Engineer: The target is fungal prefoldin subunit 1: MSMNNEALQKVFQEISQKKAFAEQQLVIVRQQKVARTREGRMLQLTASEVSSLPSDTKVYEGVGKMFVCTPIPDVQNRLKAESEALTKEMANLEKKEDYLEKTYTNSKNSLEQVLKGAS

The starting minibinder is: PALEVTVSADASDDEVMAAAVEALRRYDGYGADALADEPDGSPYYYLVYKDGDTLHFLFRFRRLR

Modelled complex:
């Protein structure tokens, strides 16, 4: 009886676990991409608003559990640096997503082949 | 959400910063951890500026690690 093969059942279980893990990680990565995209839009809106403020406007940045008064040029430079870092993080998330999608698809196809062989 | 905070028009920097901290503590969605050093997926940090008697909170992305 093909379904009594302990080795075959272990292979099926291992591939199923790999597929489930990839699927779970994909959910997380896609949620992170959505969050980073939202952050990018808010960063651009914040930079635009700061640029429209009178040059003598006091700005306060949240740092830890407190705020600190920060000159507008320093805020603008920090916003630019964070925008560049965010772009890099998005690129890395896209690479991770691509890897996980391939892992999911390969695992799904392998399970289908195992099931065909067992039938 | 829109955060409206009223302060004295002549409030000092310390008074503005204290009011900003208190306002964020009142907002559960921004949490006590909004001002904390948090790992991945942490809440966003805020920029604040004063215009007359009103504090304006600007959205700020999370701190990079």
């Amino acid at each position: 009886m093909s379904m009594n093969n302990e080795a075959l059942q272990k292979v099926f279980q291992e591939i199923s676990q790999k597929k489930a893990f990839a699927e779970q990680q994909l959910v997380i990565v896609r949620q992170q991409k959505v969050a980073r995209t939202r952050e990018g839009r808010m960063l651009q809106l914040t930079a635009s608003e700061v640029s429209s403020l009178p040059s003598d406007t006091k700005v306060y940045e949240g740092v830890g559990k407190m705020f600190v008064c920060t000159p507008i040029p320093d805020v603008q430079n920090r916003l630019k640096a964070e925008s560049e870092a965010l772009t890099k993080e998005m690129a890395n998330l896209e690479k991770k997503e691509d890897y996980l999608e391939k892992t999911y698809t390969n695992s799904k196809n392998s399970l289908e082949q195992v099931l065909k062989g067992a039938s | 959400p829109a955060l409206e905070v009223t302060v004295s028009a002549d409030a000092s920097d310390d008074e503005v910063m204290a009011a900003a901290v208190e306002a964020l503590r009142r907002y559960d969605g921004y949490g006590a951890d909004a001002l904390a050093d948090e790992p991945d997926g942490s809440p966003y940090y805020y920029l604040v500026y004063k215009d007359g008697d009103t504090l304006h909170f600007l959205f700020r992305f999370r701190r990079l690690r």

Analyst: Every structure and binding effect discussed here is inferred by computation, not observed in an experiment.

Engineer: Do L47T and R60Y give this binder better predicted affinity than the starting design, our first parent?

Analyst: No, far poorer, and the variant cannot be placed reliably on the target. In the parent, Leu47 on strand 2 rests against target Val59, Glu61 and Val75, while loop residue Arg60 forms a salt bridge with target Glu61. Threonine is smaller than leucine and tyrosine lacks arginine's charge, but their effects can't be separated here.

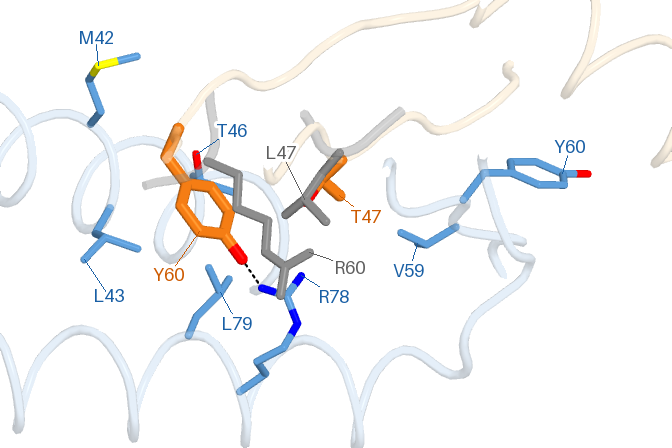
R60Y and L47T near target Val59, Arg78 and Leu79, with old side chains gray, new ones orange and target residues blue. Each close-up shows one of several predicted models, with close polar atoms joined by dashes; the text goes by what most predictions agree on, which may be fewer bonds.

Engineer: Are L35Y and F61L, both in loops, predicted to strengthen or weaken binding?

Analyst: Neither; predicted binding stays about the same, and the parent stands. Leu35 lay against target Lys65 and Phe67, and Phe61 against target Glu39 and Leu43. Neither replacement keeps a steady contact, and the backbone hydrogen bonds from binder positions 35 and 36 to target Gly64 disappear. These contacts seem to contribute little.

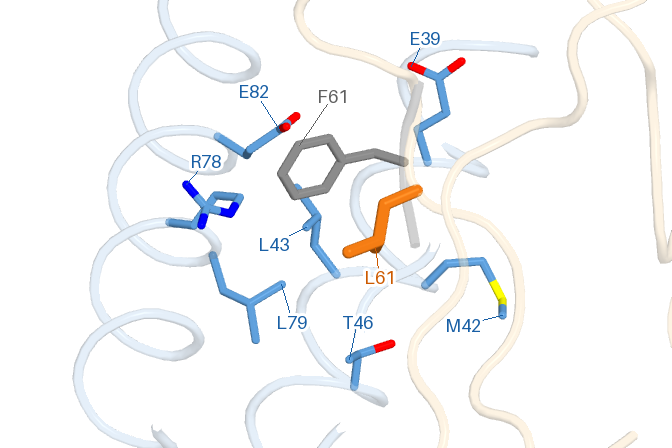
F61L near target Glu39, Met42 and Leu43.

Engineer: Do P1G, L47T and F61P leave predicted binding intact?

Analyst: Yes, and they improve it, making this the new parent. Binder position 1 has no steady contact before or after. Thr47 only grazes the target strand that leucine leaned on. Pro61 keeps target Glu39 and trades Leu43 for Met42, while binder Arg60 gains target Leu43 and loses its bridge to Glu61. Proline may stiffen the loop in a useful shape, though no change is isolated. Evidently Thr47 can be tolerated, which casts suspicion on R60Y in the first round.

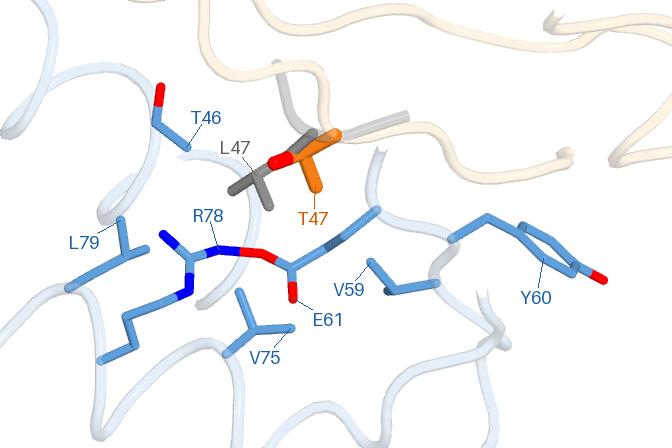
L47T beside target Val59, Tyr60 and Glu61.

Engineer: Would the variant with D13L and T47V bind less well than the parent?

Analyst: Yes, far less well by prediction, with no dependable binding position. Asp13, on helix 1, made a salt bridge with target Lys58 and a hydrogen bond to target Tyr60. Leucine's side chain can do neither. That seems a likelier cause than giving the lightly engaged Thr47 a valine of similar size. Both changes are dropped.

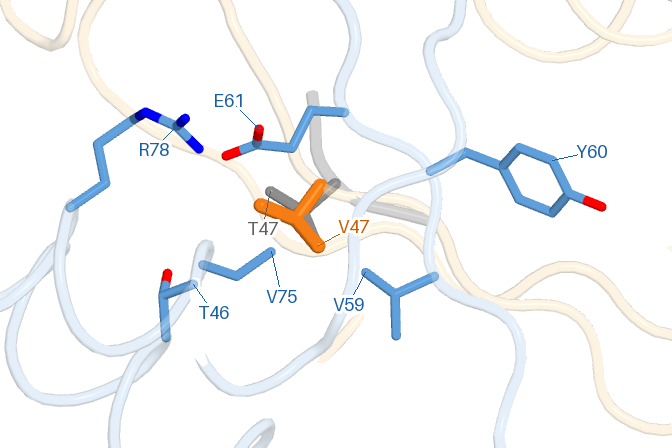
T47V near target Val59, Glu61 and Val75.

Engineer: Do A20L, L58H and R63Y improve predicted affinity?

Analyst: No, it is much poorer, and the modelled complex is too uncertain to read. In the parent, Ala20 on helix 1 touches target Phe67, Leu58 on strand 3 meets target Thr46 and Glu49, and loop residue Arg63 pairs with target Glu89. Crowding at 20, polarity at 58 or lost charge at 63 could each be responsible.

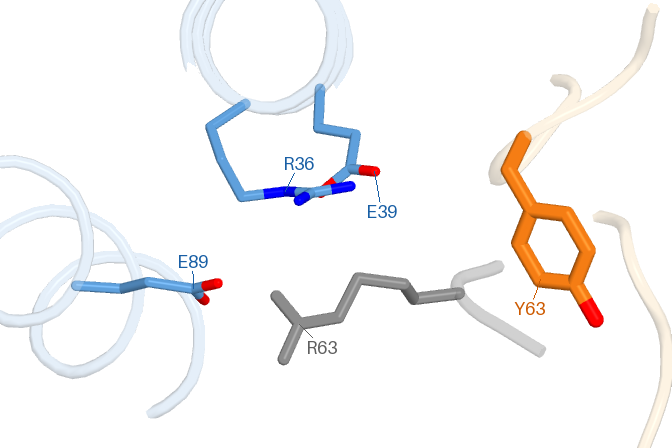
R63Y, with the variant laid onto the parent's pose, near target Arg36, Glu39 and Glu89.

Engineer: Which way do M17S and Y27D move predicted binding?

Analyst: Neither way to speak of, so they aren't kept. Met17, on helix 1, spread across target Tyr60, Phe67 and Val68. Serine retains only Phe67 but hydrogen-bonds to its backbone, perhaps compensating for the lost bulk. Binder loop position 27 has no steady contact in either form. Binder Lys50 and Phe59 gain backbone hydrogen bonds to the target, while some packing on target Lys58 and Lys65 goes.

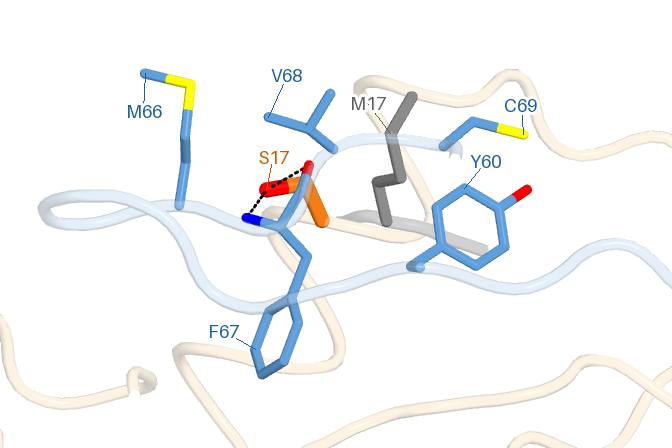
M17S among target Tyr60, Phe67 and Val68.

Engineer: Is binding expected to stay intact with the loop changes A36E and R60H?

Analyst: No, they impair predicted binding, and the parent stays. Ala36 had a backbone hydrogen bond with target Lys65, which Glu36 doesn't keep. His60 still touches target Leu43 and Leu79 and adds Thr46, but arginine's salt bridge with target Glu82 is gone. Histidine is shorter and mostly neutral, so it may suit this acidic neighbor poorly.

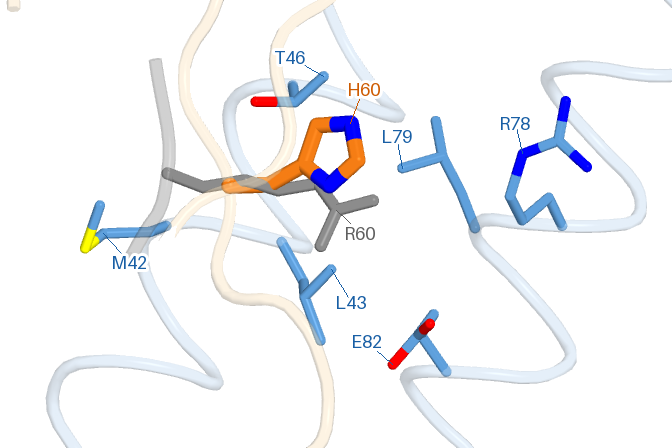
R60H near target Leu43, Leu79 and Glu82.

Engineer: Would M17S with F59P be expected to bind less well than the parent?

Analyst: No, it is predicted to bind better and becomes the parent. Ser17 again hydrogen-bonds to the backbone of target Phe67. On strand 3, Phe59 only brushed target Met42 and Thr46; proline settles against Met42, and its backbone hydrogen-bonds to Thr46. Binder Lys50 pairs backbones with target Lys58, and binder Arg60 regains target Glu61. Since M17S gave no gain alongside Y27D, I suspect the proline helps, perhaps by presetting the backbone, but it isn't tested alone.

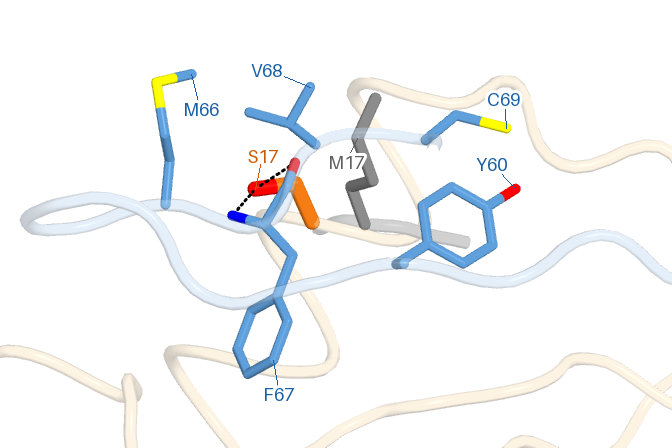
M17S beside target Phe67, Val68 and Cys69.

Engineer: Do V48L, K50F and P59G give better predicted affinity than this parent?

Analyst: No, far poorer, with no trustworthy placement on the target. Val48 and Lys50 joined strand 2 to target Tyr60 and Lys58 through backbone hydrogen bonds, and Val48 also touched target Phe67. Bulkier side chains might disturb that pairing, while glycine removes the ring that met target Met42 and loosens the chain. All three are discarded.

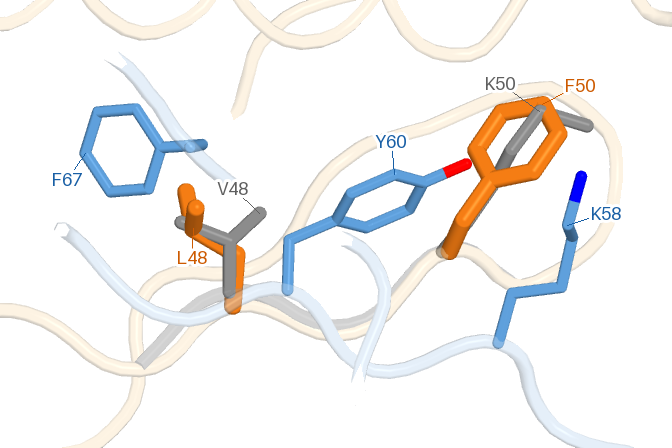
V48L and K50F by target Lys58, Tyr60 and Phe67.

Engineer: Are R60F, R63Y and L64R, in the binder's tail, predicted to strengthen or weaken binding?

Analyst: They are predicted to weaken it. Arg60 bridged to target Glu61 and Glu82, whereas phenylalanine only meets target Met42. Arg63 bridged to target Glu39 and Glu89, whereas tyrosine just skims target Gly62. Arg64 loses leucine's packing on target Glu82 and Leu86. An arginine elsewhere in the tail apparently can't make up for these losses.

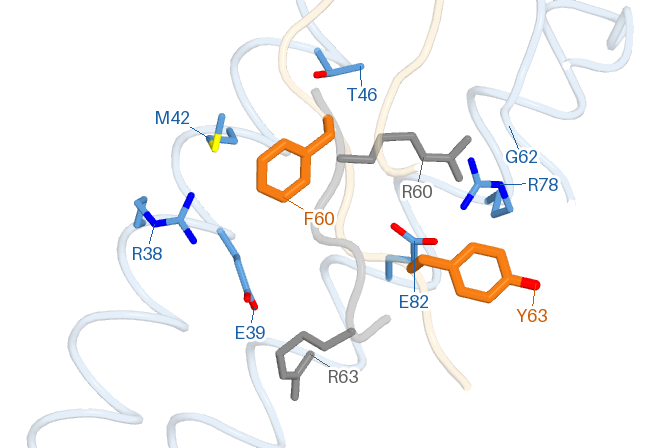
R60F and R63Y with target Glu39, Met42, Gly62 and Glu82.

Engineer: Does predicted binding survive P43K and L58N intact?

Analyst: No, it is impaired. Binder loop position 43 makes no steady contact either way. Leu58 covered target Thr46 and Glu49, but asparagine reaches only Thr46. A nonpolar side chain may fit that helix face better, although losing the proline could also affect the binder's shape.

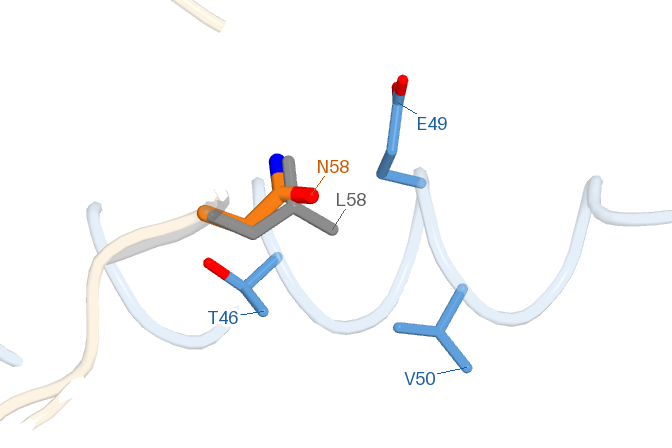
L58N facing target Thr46, Glu49 and Val50.

Engineer: Would S42Q with T47I bind less well in the model?

Analyst: No, about as well, so the parent remains. Binder loop position 42 has no steady contact as serine or glutamine. Isoleucine at 47 reaches target Val75 and Leu79, where threonine made only glancing contacts. Extra hydrophobic packing there brings no evident benefit.

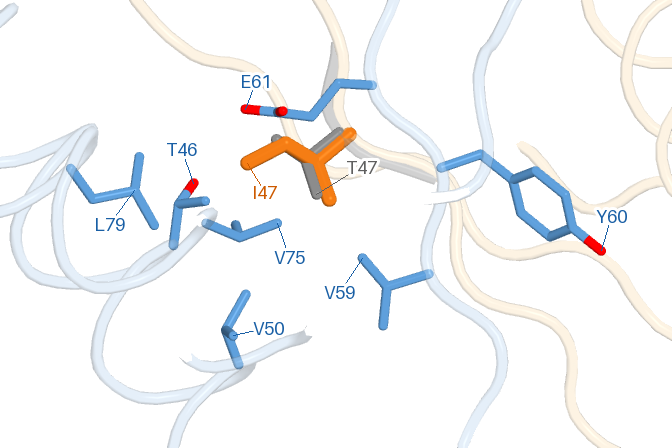
T47I near target Val59, Val75 and Leu79.

Engineer: Is predicted affinity any better with L58E, R60L and R65A?

Analyst: No, it is far poorer. Glu58 keeps leucine's neighbors but puts a negative charge beside target Glu49. Leu60 touches target Thr46 and Leu79 yet cannot form arginine's salt bridges. The terminal Arg65 only grazed the target loop around Val63, and alanine lets go of it. Repulsion together with lost attraction is a plausible explanation.

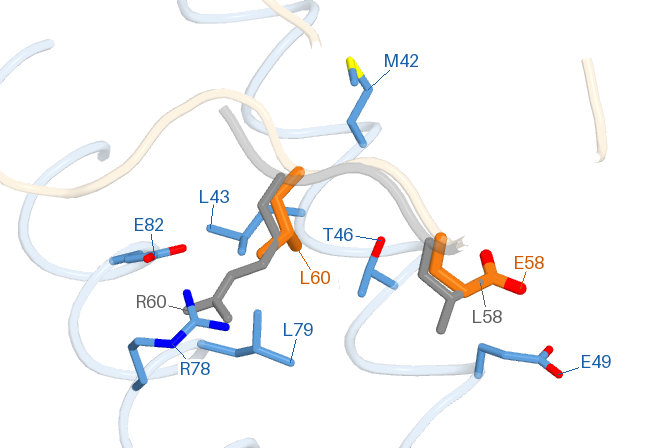
R60L and L58E near target Thr46, Glu49, Leu79 and Glu82.

Engineer: Should V5A, P59F and L64P strengthen or weaken binding?

Analyst: The prediction is that they weaken it. Binder position 5, on strand 1, has no steady target contact in either design. Restoring Phe59 leaves only light touches on target Met42 and Thr46, without the hydrogen bond. Pro64 loses leucine's hold on target Glu82 and Leu86, and binder Arg60 parts from target Glu61 and Leu79. The whole tail seems less well seated.

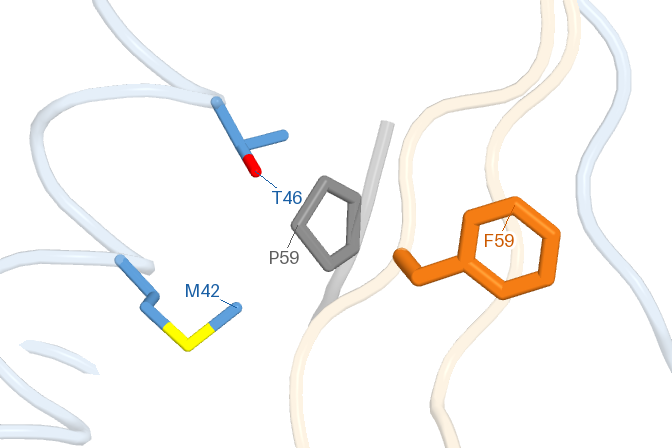
P59F beside target Met42 and Thr46.

Engineer: Do V16Y and R63A preserve predicted binding?

Analyst: No, they impair it severely. On helix 1, Tyr16 sits against target Tyr60 just as valine did, so its contacts explain little. Ala63 gives up the salt bridges with target Glu39 and Glu89, which probably outweighed arginine's closeness to the like-charged target Arg36. The larger ring at 16 may still share the blame.

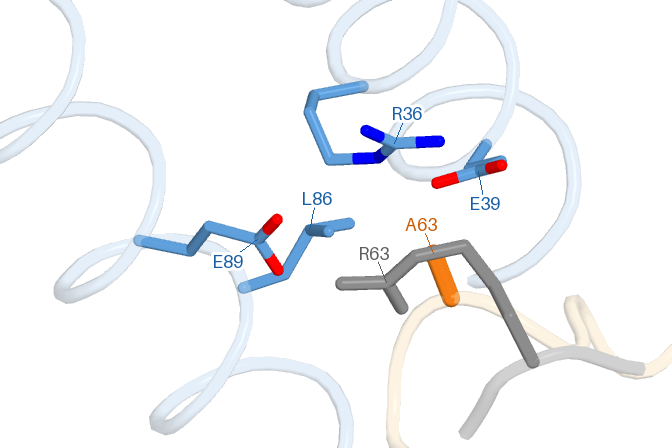
R63A near target Arg36, Glu39 and Glu89.

Engineer: Would the loop changes Y44V and P61E make the binder bind less well?

Analyst: Yes, less well according to the prediction. Binder position 44 has no steady contact before or after. Pro61 nestled against target Glu39, Met42 and Leu43, and glutamate holds none of them, perhaps because it is more flexible and repelled by Glu39. Binder Arg60 also loses target Glu61 and Leu79. New contacts from binder Tyr45 and Thr47 to target Arg78 don't appear to compensate.

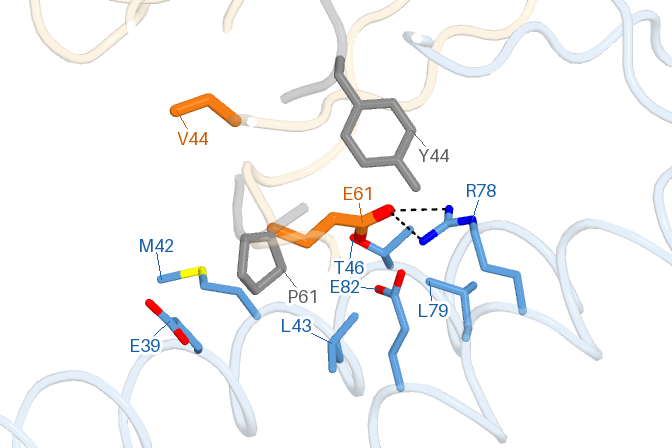
P61E and Y44V with target Glu39, Met42, Leu43 and Arg78.

Engineer: Do V16M, P43I and P59V raise predicted affinity above the parent's?

Analyst: No, it falls a long way. Met16 still touches target Tyr60, and binder position 43 still has no steady contact. Val59 keeps target Met42 but loses the backbone hydrogen bond to target Thr46. Binder Tyr49 lets go of target Glu49, and binder Asp13 of target Cys69. Replacing two prolines may shift the backbone, though the contacts don't fully explain so large a drop.

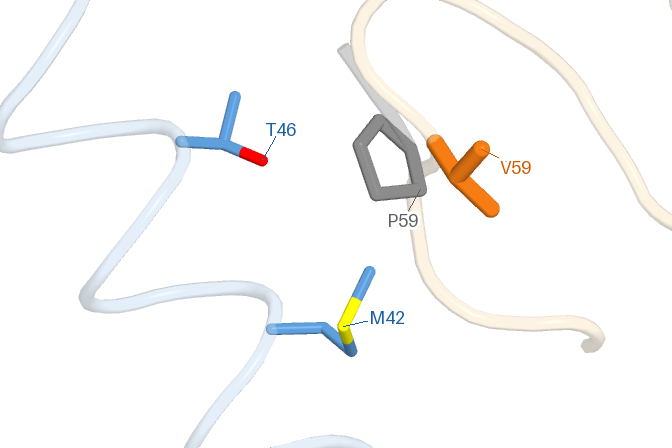
P59V beside target Met42 and Thr46.

Engineer: Which design comes out best overall?

Analyst: The parent from round eight, carrying P1G, M17S, L47T, F59P and F61P. It is predicted to bind far better than the start, with a confidently modelled interface.

Its sequence is: GALEVTVSADASDDEVSAAAVEALRRYDGYGADALADEPDGSPYYYTVYKDGDTLHFLPRPRRLR

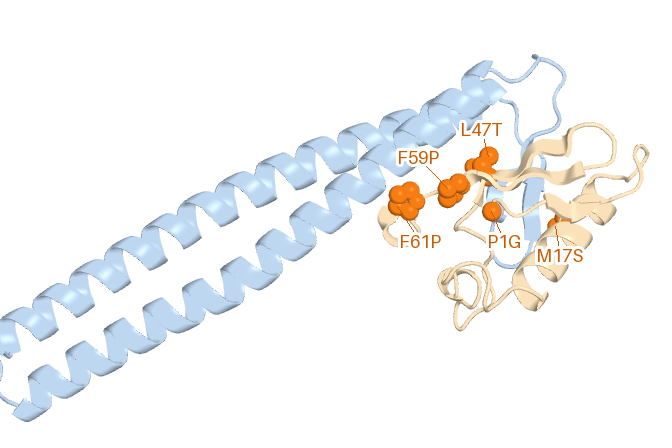
The final complex, with the target pale blue, the binder pale orange and side chains that differ from the start as orange spheres.

Engineer: What does this target want from a binder?

Analyst: The predictions favor a grip on both its strands and its helices, though changes came in groups, so preferences at single positions are inferences.

On the strand side, binder Val48 and Lys50 pair backbones with target Tyr60 and Lys58. Helix 1 offers an acid at 13 for those same target residues, a compact Val16 against Tyr60, and Ser17, Ala20, Val21 and Leu24 around target Phe67, joined by binder Tyr46. Binder position 47 accepts threonine or isoleucine.

On the helical side, binder Tyr49 meets target Glu49, and the predictions favor leucines at binder positions 58 and 64, prolines at 59 and 61 against target Met42, and arginines at 60 and 63 to reach the target's glutamates.

They argue against removing those arginines or Asp13, placing acids at binder positions 58 or 61, and enlarging the binder's side chains at 16, 20 or 48.